# Reading a nanobody's interface with thioredoxin

The starting design is a nanobody set against a thioredoxin from the Bacteroidota/Chlorobiota group.

Target: MATSVNETYSEIINGTTPVLVDFSAEWCGPCKMMAPILKELHGMLGSAVRILKIDVDRNPKLAAQYNISGVPTLILFQSGKVLWRQSGVMPANQLVKVIKQHAVLAA

Starting nanobody: DVQLQESGGGLVQAGGSLRLSCAASGSISGITTFGWWRQAPGKEREFVARISIDGSTKLADSVKGRFTISIDSAENTLALQMNRLKPEDTAVYYCFAEFLVNYWGQGTQVTVSS

Co-folded model of the target and the binder:
């Protein structure tokens, strides 16, 4: 997968590897609960899924593009398509189920 | 598992320019923010600049109008263009990257002489 500092958000989302995006903010209490969950998820799925944590205050263009009205908001992408979206905290084991249900994972 | 390597530091006369680069290797696929901090002798490390995955940037007030942060597409590196350098800019400059944890480079020395 891409190893370049130059890789854009668009290039990541349009790739064949599923991407789970956590839109968050520093002022968001529940968002703090997602950090260990995303670390756990990363440990469970490794390179089969890309995880991006996107701060809405540091990335206002993306927050506007996806109409992020509350945080955390989780969006699953693959091949340029939104496969699933939900606001709120979700445990790692439930995220694994969602990803397997909606996306095609590499072996 | 991310490694950051700075380059481009050195000695420059006041009023001059210098361009720092930072190369990232390892598992960088989740990184959404890159940036620079600096530490002068005897002082605490201070924020200089950051660039986010949607291209948005922020610079410290002390360097606004003089420094520019960017992604160098030709080199596939993070860059910090430093113009109109002052002796007060003398410091070790550290590249950083944010994912689930923060990663730091080893630093590159910038010395601005009068």
């Amino acid at each position: 997968m891409a190893t370049s500092v130059n890789e854009t958000y668009s290039e990541i989302i349009n790739g064949t590897t599923p991407v789970l995006v956590d839109f968050s903010a520093e002022w968001c209490g529940p968002c703090k609960m997602m950090a260990p969950i995303l670390k756990e998820l990363h440990g469970m799925l490794g390179s089969a899924v890309r995880i991006l944590k996107i701060d809405v205050d540091r990335n206002p263009k993306l927050a506007a593009q996806y109409n992020i009205s509350g945080v955390p908001t989780l969006i699953l992408f693959q091949s340029g398509k939104v496969l699933w979206r939900q606001s709120g905290v979700m445990p790692a084991n439930q995220l694994v189920k969602v990803i397997k249900q909606h996306a095609v994972l590499a072996a | 598992d991310v490694q950051l390597q700075e380059s481009g530091g050195g000695l420059v006369q006041a009023g001059g320019s210098l361009r720092l680069s930072c190369a990232a290797s390892g598992s960088i696929s989740g990184i959404t923010t890159f940036g620079w901090w600096r530490q002068a002798p005897g002082k605490e490390r201070e924020f200089v600049a950051r660039i986010s995955i949607d291209g948005s940037t922020k610079l410290a007030d002390s360097v606004k109008g003089r420094f520019t942060i960017s992604i160098d597409s030709a080199e596939n590196t993070l860059a910090l263009q430093m113009n109109r350098l002052k002796p007060e800019d003398t410091a070790v400059y550290y590249c950083f990257a944010e994912f689930l944890v923060n990663y730091w480079g080893q630093g590159t020395q910038v010395t601005v002489s009068s």

Numbering runs sequentially along each chain. The nanobody's CDR1 lies along the target's N-terminal loop and the strand from Arg50 to Lys53. CDR2 meets target Tyr9 and the stretch from Arg58 to Leu62, while CDR3 reaches Leu38, Lys39, Ile51 and Arg58. Framework residues also touch the N-terminal loop.

All structures and outcomes here are computed, with nothing measured in a laboratory. Each trial mutates the nanobody and is compared with the baseline, the best design so far.

## Aspartate 54 to glutamine, leucine 100 to arginine

What happens when CDR2 and CDR3 change together?

Result: The pair is predicted to weaken binding greatly. In the baseline, Asp54 hydrogen-bonds with target Asn59 and Lys61, and Leu100 rests on target Leu38 and Lys39. The variant has no reliable pose, and neither mutation can be blamed alone.

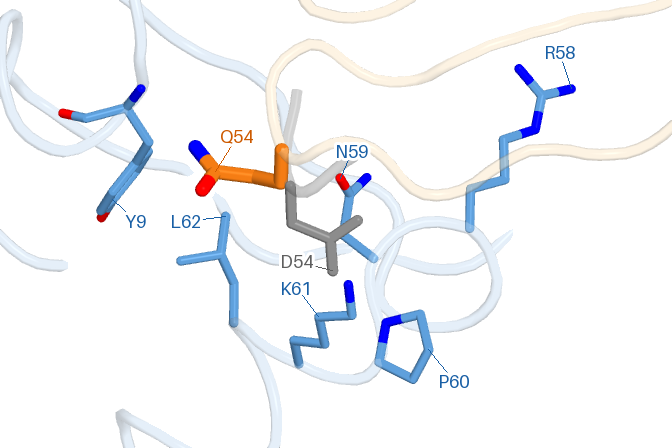
Aspartate 54 to glutamine, overlaid on the baseline pose near target Asn59, Lys61 and Leu62, with the old side chain gray, the new orange and target residues blue. Dashes in these pictures mark polar contacts in a single prediction; the text goes by what most predictions agree on, which may be fewer bonds.

## Isoleucine 53 to glutamine, aspartate 54 to arginine

How do these neighboring CDR2 mutations fare?

Result: Together they are predicted to weaken binding sharply. The pair replaces Ile53's nonpolar contact with target Tyr9 and puts a positive charge near target Lys61. Either could hurt, but the model cannot place this variant with confidence.

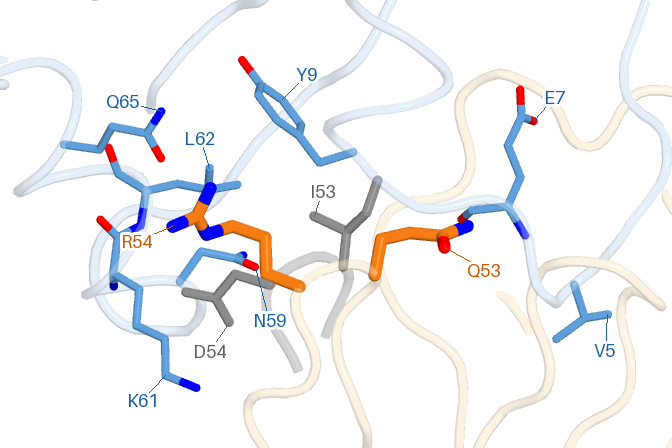
Isoleucine 53 to glutamine and aspartate 54 to arginine, overlaid on the baseline pose near target Tyr9, Asn59 and Lys61.

## Phenylalanine 99 to glycine

What does removing this CDR3 ring do?

Result: It is predicted to strengthen binding, and Gly99 joins the baseline. Phe99 lay against target Ile51, whereas glycine only grazes target Lys53. The nanobody's Leu100 takes over the Ile51 contact and leaves Lys39, suggesting that the loop settles better without the ring.

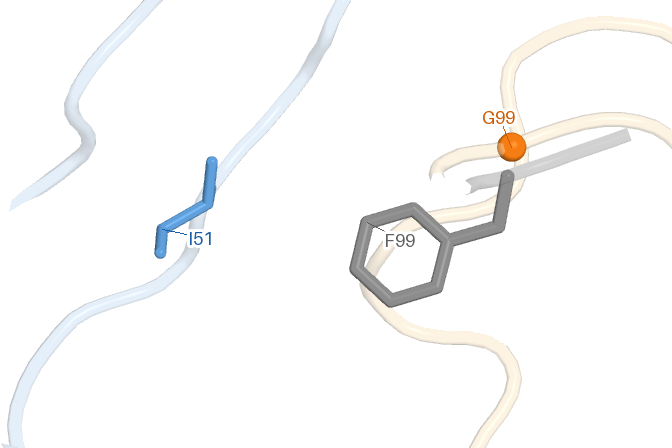
Phenylalanine 99 to glycine, beside target Ile51.

## Glutamate 98 to tyrosine

What if a ring replaces this CDR3 charge?

Result: Predicted binding is about the same, so Glu98 stays. Its salt bridge with target Arg58 gives way to packing by Tyr98 and the nanobody's Thr33. Aromatic rings often lie well against arginine, which may offset the loss.

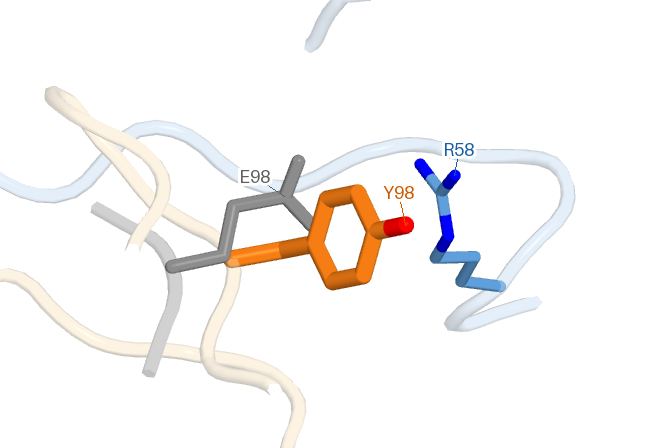
Glutamate 98 to tyrosine, beside target Arg58.

## Isoleucine 28 to threonine, serine 56 to threonine

How does a threonine in each of CDR1 and CDR2 perform?

Result: The pair is predicted to strengthen binding, and both are kept. Ile28 pressed against target Thr3, Ser4 and Val5, while Thr28 only skims the target. Ser56 made little contact, but Thr56, with an extra methyl group, packs against target Pro60. The credit cannot be divided between them.

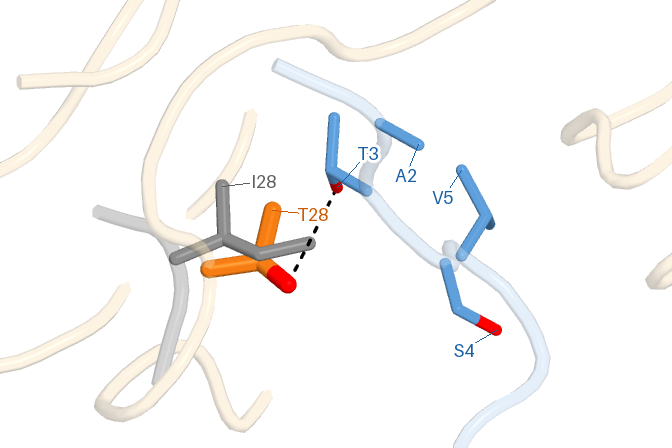
Isoleucine 28 to threonine, near target Thr3, Ser4 and Val5.

## Glycine 30 to asparagine

What comes of adding a side chain here in CDR1?

Result: Asn30 is predicted to strengthen binding and is carried forward. Glycine only brushed target Ile51 and Leu52. The new amide hydrogen-bonds to the Ile51 backbone, plausibly satisfying an exposed strand edge. The nanobody's Leu100 also gains contact with target His42.

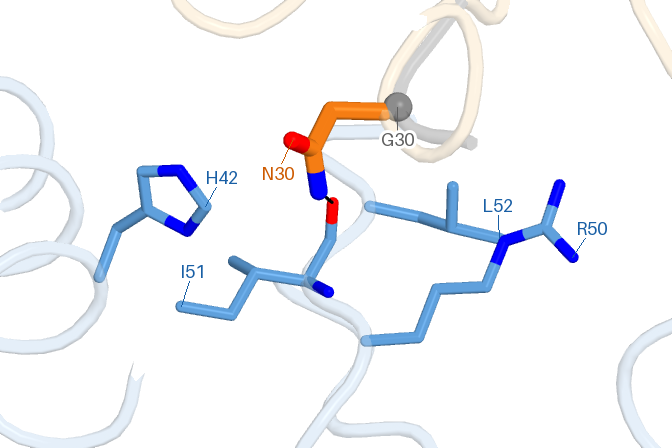
Glycine 30 to asparagine, near target Ile51 and Leu52.

## Threonine 56 to glutamate

How does a negative charge fare at this CDR2 position?

Result: The mutation is predicted to weaken binding severely. Glu56 trades packing on target Pro60 for a salt bridge with target Lys61. Meanwhile, the nanobody's Asp54 loses its Lys61 contacts and Ile53 its backbone bond to target Asn59. The salt bridge seems to cost more than it supplies.

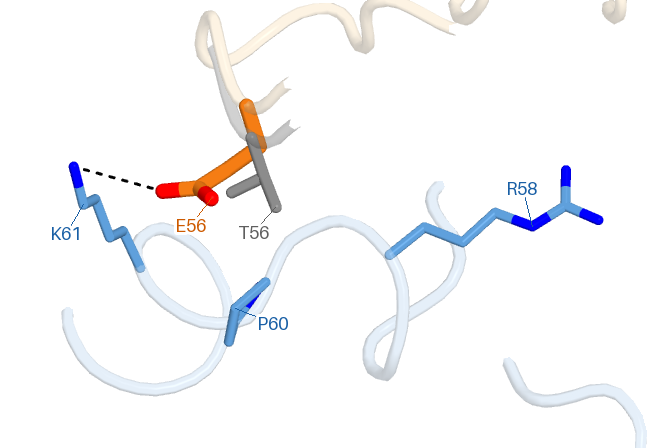
Threonine 56 to glutamate, near target Pro60 and Lys61.

## Serine 29 to glycine

Does this CDR1 side chain matter?

Result: Removing it leaves predicted binding essentially unchanged, and Ser29 remains. Packing against target Arg50 disappears, but the hydrogen bond to that residue survives because it uses the nanobody's backbone.

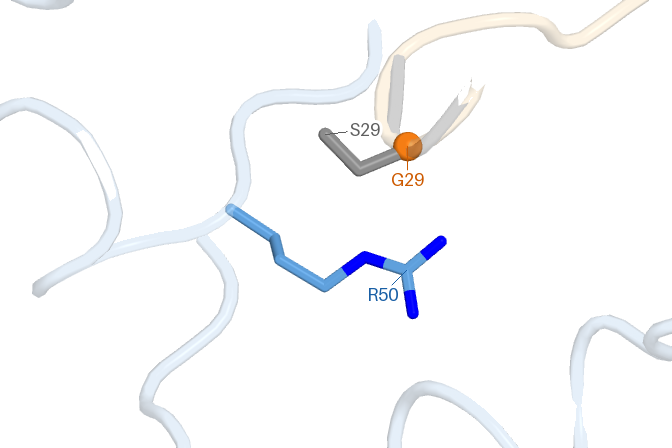
Serine 29 to glycine, beside target Arg50.

## Aspartate 54 to asparagine

What follows from an amide of similar size in CDR2?

Result: Asn54 is predicted to weaken binding greatly. Asp54 bonded to the backbone of target Lys61 and Leu62, where a helix begins. Asn54 instead bonds to the target Tyr9 backbone as the pose shifts, and the nanobody's Ser52, Ile53 and Thr56 lose contacts too. A carboxylate suits the free NH groups at a helix's start, which may explain the difference.

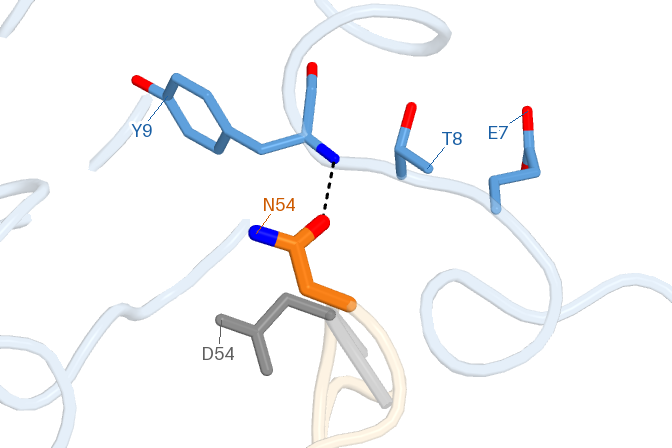
Aspartate 54 to asparagine near target Glu7, Thr8 and Tyr9, with the earlier nanobody overlaid on the new pose.

## Isoleucine 53 to tyrosine

How does a ring fare at this CDR2 position?

Result: Tyrosine is predicted to weaken binding substantially. It keeps isoleucine's contacts with target Tyr9 and Asn59, and adds target Ile12 and a bond to the Glu7 backbone. The nanobody's Asn76 loses a bond to target Val5, but the contacts do not explain so large a drop.

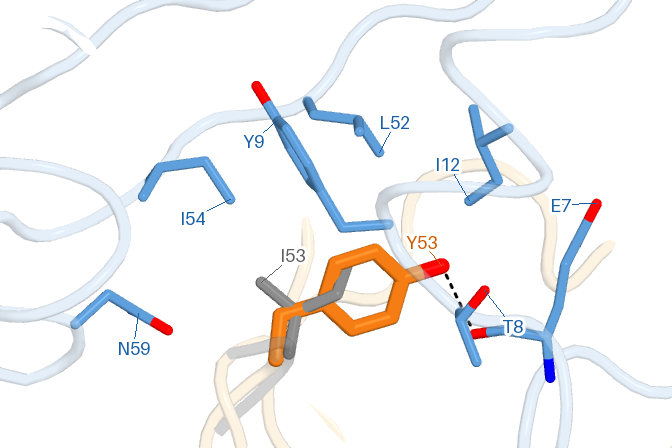
Isoleucine 53 to tyrosine, near target Glu7, Tyr9, Ile12 and Asn59.

## Phenylalanine 34 to tryptophan

What does a larger ring do in CDR1?

Result: Little changes in predicted binding, and Phe34 is retained. Both rings rest on target Val5, so the extra surface apparently finds nothing more to grip.

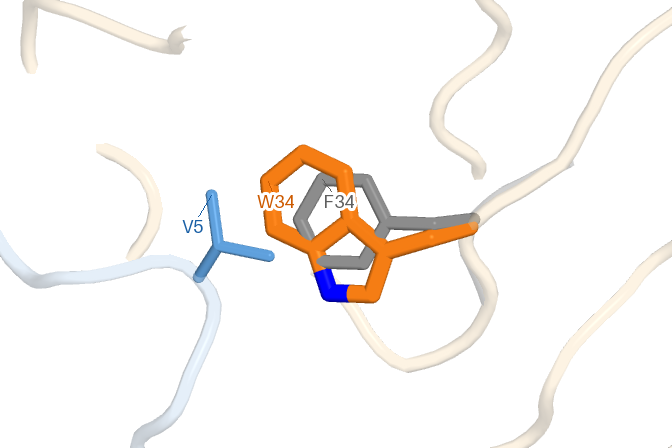
Phenylalanine 34 to tryptophan, beside target Val5.

## Asparagine 30 to leucine, serine 52 to tryptophan

What happens with more hydrophobic residues in CDR1 and CDR2?

Result: This combination is predicted to weaken binding drastically, and no dependable pose emerges. Asn30 and Ser52 bonded to the backbone of target Ile51 and Arg58, respectively. Losing either bond, or adding tryptophan's bulk, could be responsible.

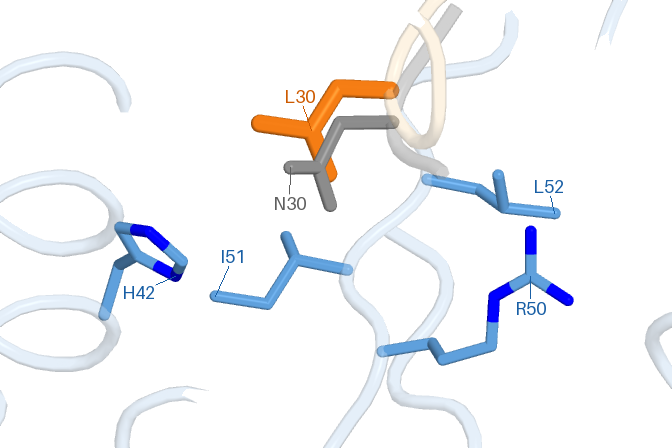
Asparagine 30 to leucine, near target Ile51 and Leu52.

## Leucine 100 to tyrosine

How does an aromatic residue compare at this CDR3 site?

Result: It is predicted to weaken binding by a wide margin. Leu100 nestles among target Leu38, His42 and Ile51, while Tyr100 retains only Leu38. A branched aliphatic side chain probably fits between this helix and strand better than a flat ring.

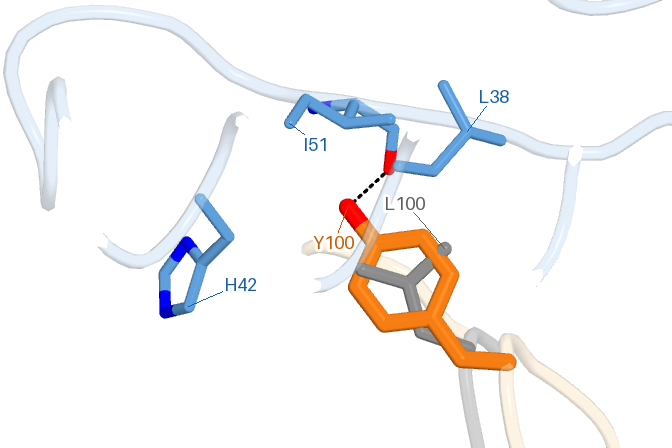
Leucine 100 to tyrosine, near target Leu38, His42 and Ile51.

## Isoleucine 53 to arginine

What does a long, charged side chain do here in CDR2?

Result: Arg53 is predicted to weaken binding, though less than tyrosine does. It still touches target Tyr9, adds Ile12 and bonds to the Ser4 and Glu7 backbone, but approaches the like charge of target Arg50. CDR1 gains bonds to target Thr3, while the nanobody's Asp54 loses its bonds to Asn59 and Lys61. Those losses and the repulsion may outweigh the gains.

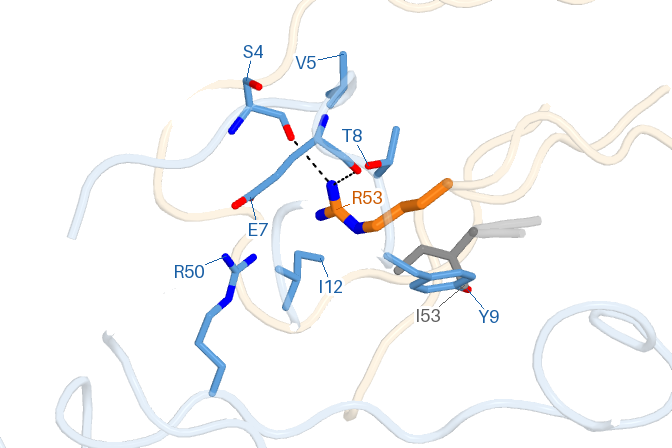
Isoleucine 53 to arginine, near target Ser4, Glu7, Tyr9, Ile12 and Arg50.

## Aspartate 54 to serine

How does a small hydroxyl group compare in CDR2?

Result: Serine is predicted to weaken binding heavily. It bonds to target Asn59 and touches Leu62, but lacks aspartate's bonds to the Lys61 and Leu62 backbone. As with asparagine, the nanobody's Ser52, Ile53 and Thr56 lose contacts, suggesting that the carboxylate anchors the whole loop.

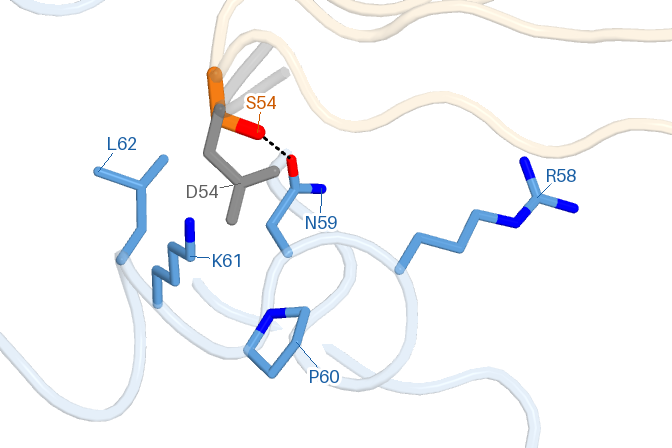
Aspartate 54 to serine, near target Asn59, Lys61 and Leu62.

## Serine 29 to asparagine

What does an amide do at this CDR1 position?

Result: Predicted binding holds about level, so Ser29 stays. Asn29 keeps both the packing and the backbone hydrogen bond with target Arg50. As with glycine, the side chain seems to matter little.

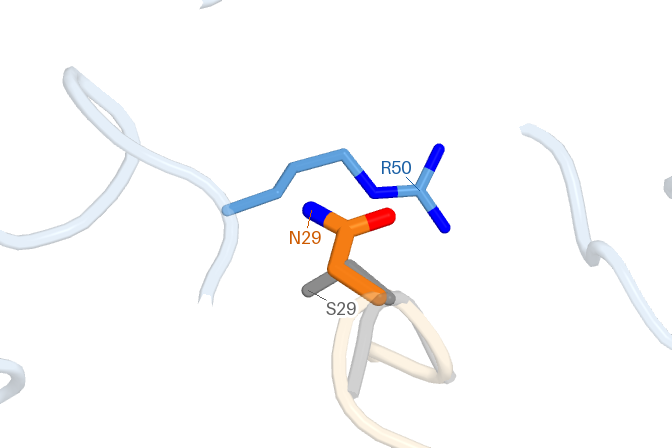
Serine 29 to asparagine, beside target Arg50.

## The final design

The best design carries isoleucine 28 to threonine, glycine 30 to asparagine, serine 56 to threonine and phenylalanine 99 to glycine. It is predicted to bind far more strongly than the starting nanobody, with a confidently modelled interface.

Final nanobody: DVQLQESGGGLVQAGGSLRLSCAASGSTSNITTFGWWRQAPGKEREFVARISIDGTTKLADSVKGRFTISIDSAENTLALQMNRLKPEDTAVYYCFAEGLVNYWGQGTQVTVSS

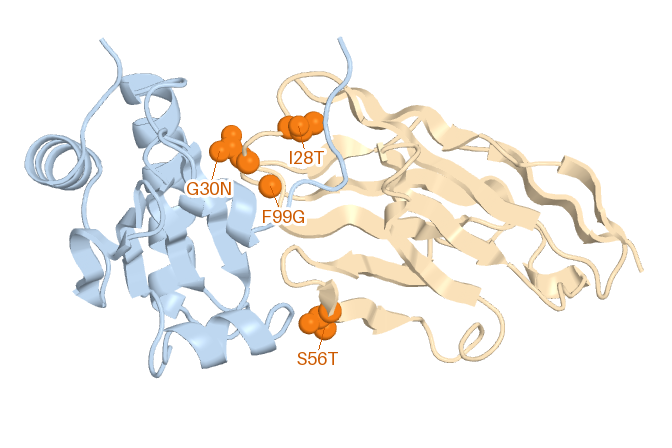
The final complex, with the target pale blue, the nanobody pale orange and side chains that differ from the start as orange spheres.

## What this target wants from a binder

The predictions favor a nanobody anchored by Asp54, whose carboxylate meets the backbone of target Lys61 and Leu62. Around it, they favor the compact, nonpolar Ile53 against target Tyr9, with Ser52 bonding to the Arg58 backbone and Thr56 resting on Pro60, although those last two gain their support partly or wholly from paired mutations.

Along the target's strand, they favor the nanobody's Asn30 as a hydrogen-bond partner for Ile51, and an aliphatic Leu100 among Leu38, His42 and Ile51, with glycine preceding it. Nanobody positions 29, 34 and 98 tolerate the alternatives tried.

The predictions argue against replacing Asp54, putting tyrosine or arginine at 53, glutamate at 56, or tyrosine at 100. In these models, a new salt bridge or extra contacts seldom pay when the existing CDR2 hydrogen bonds are lost.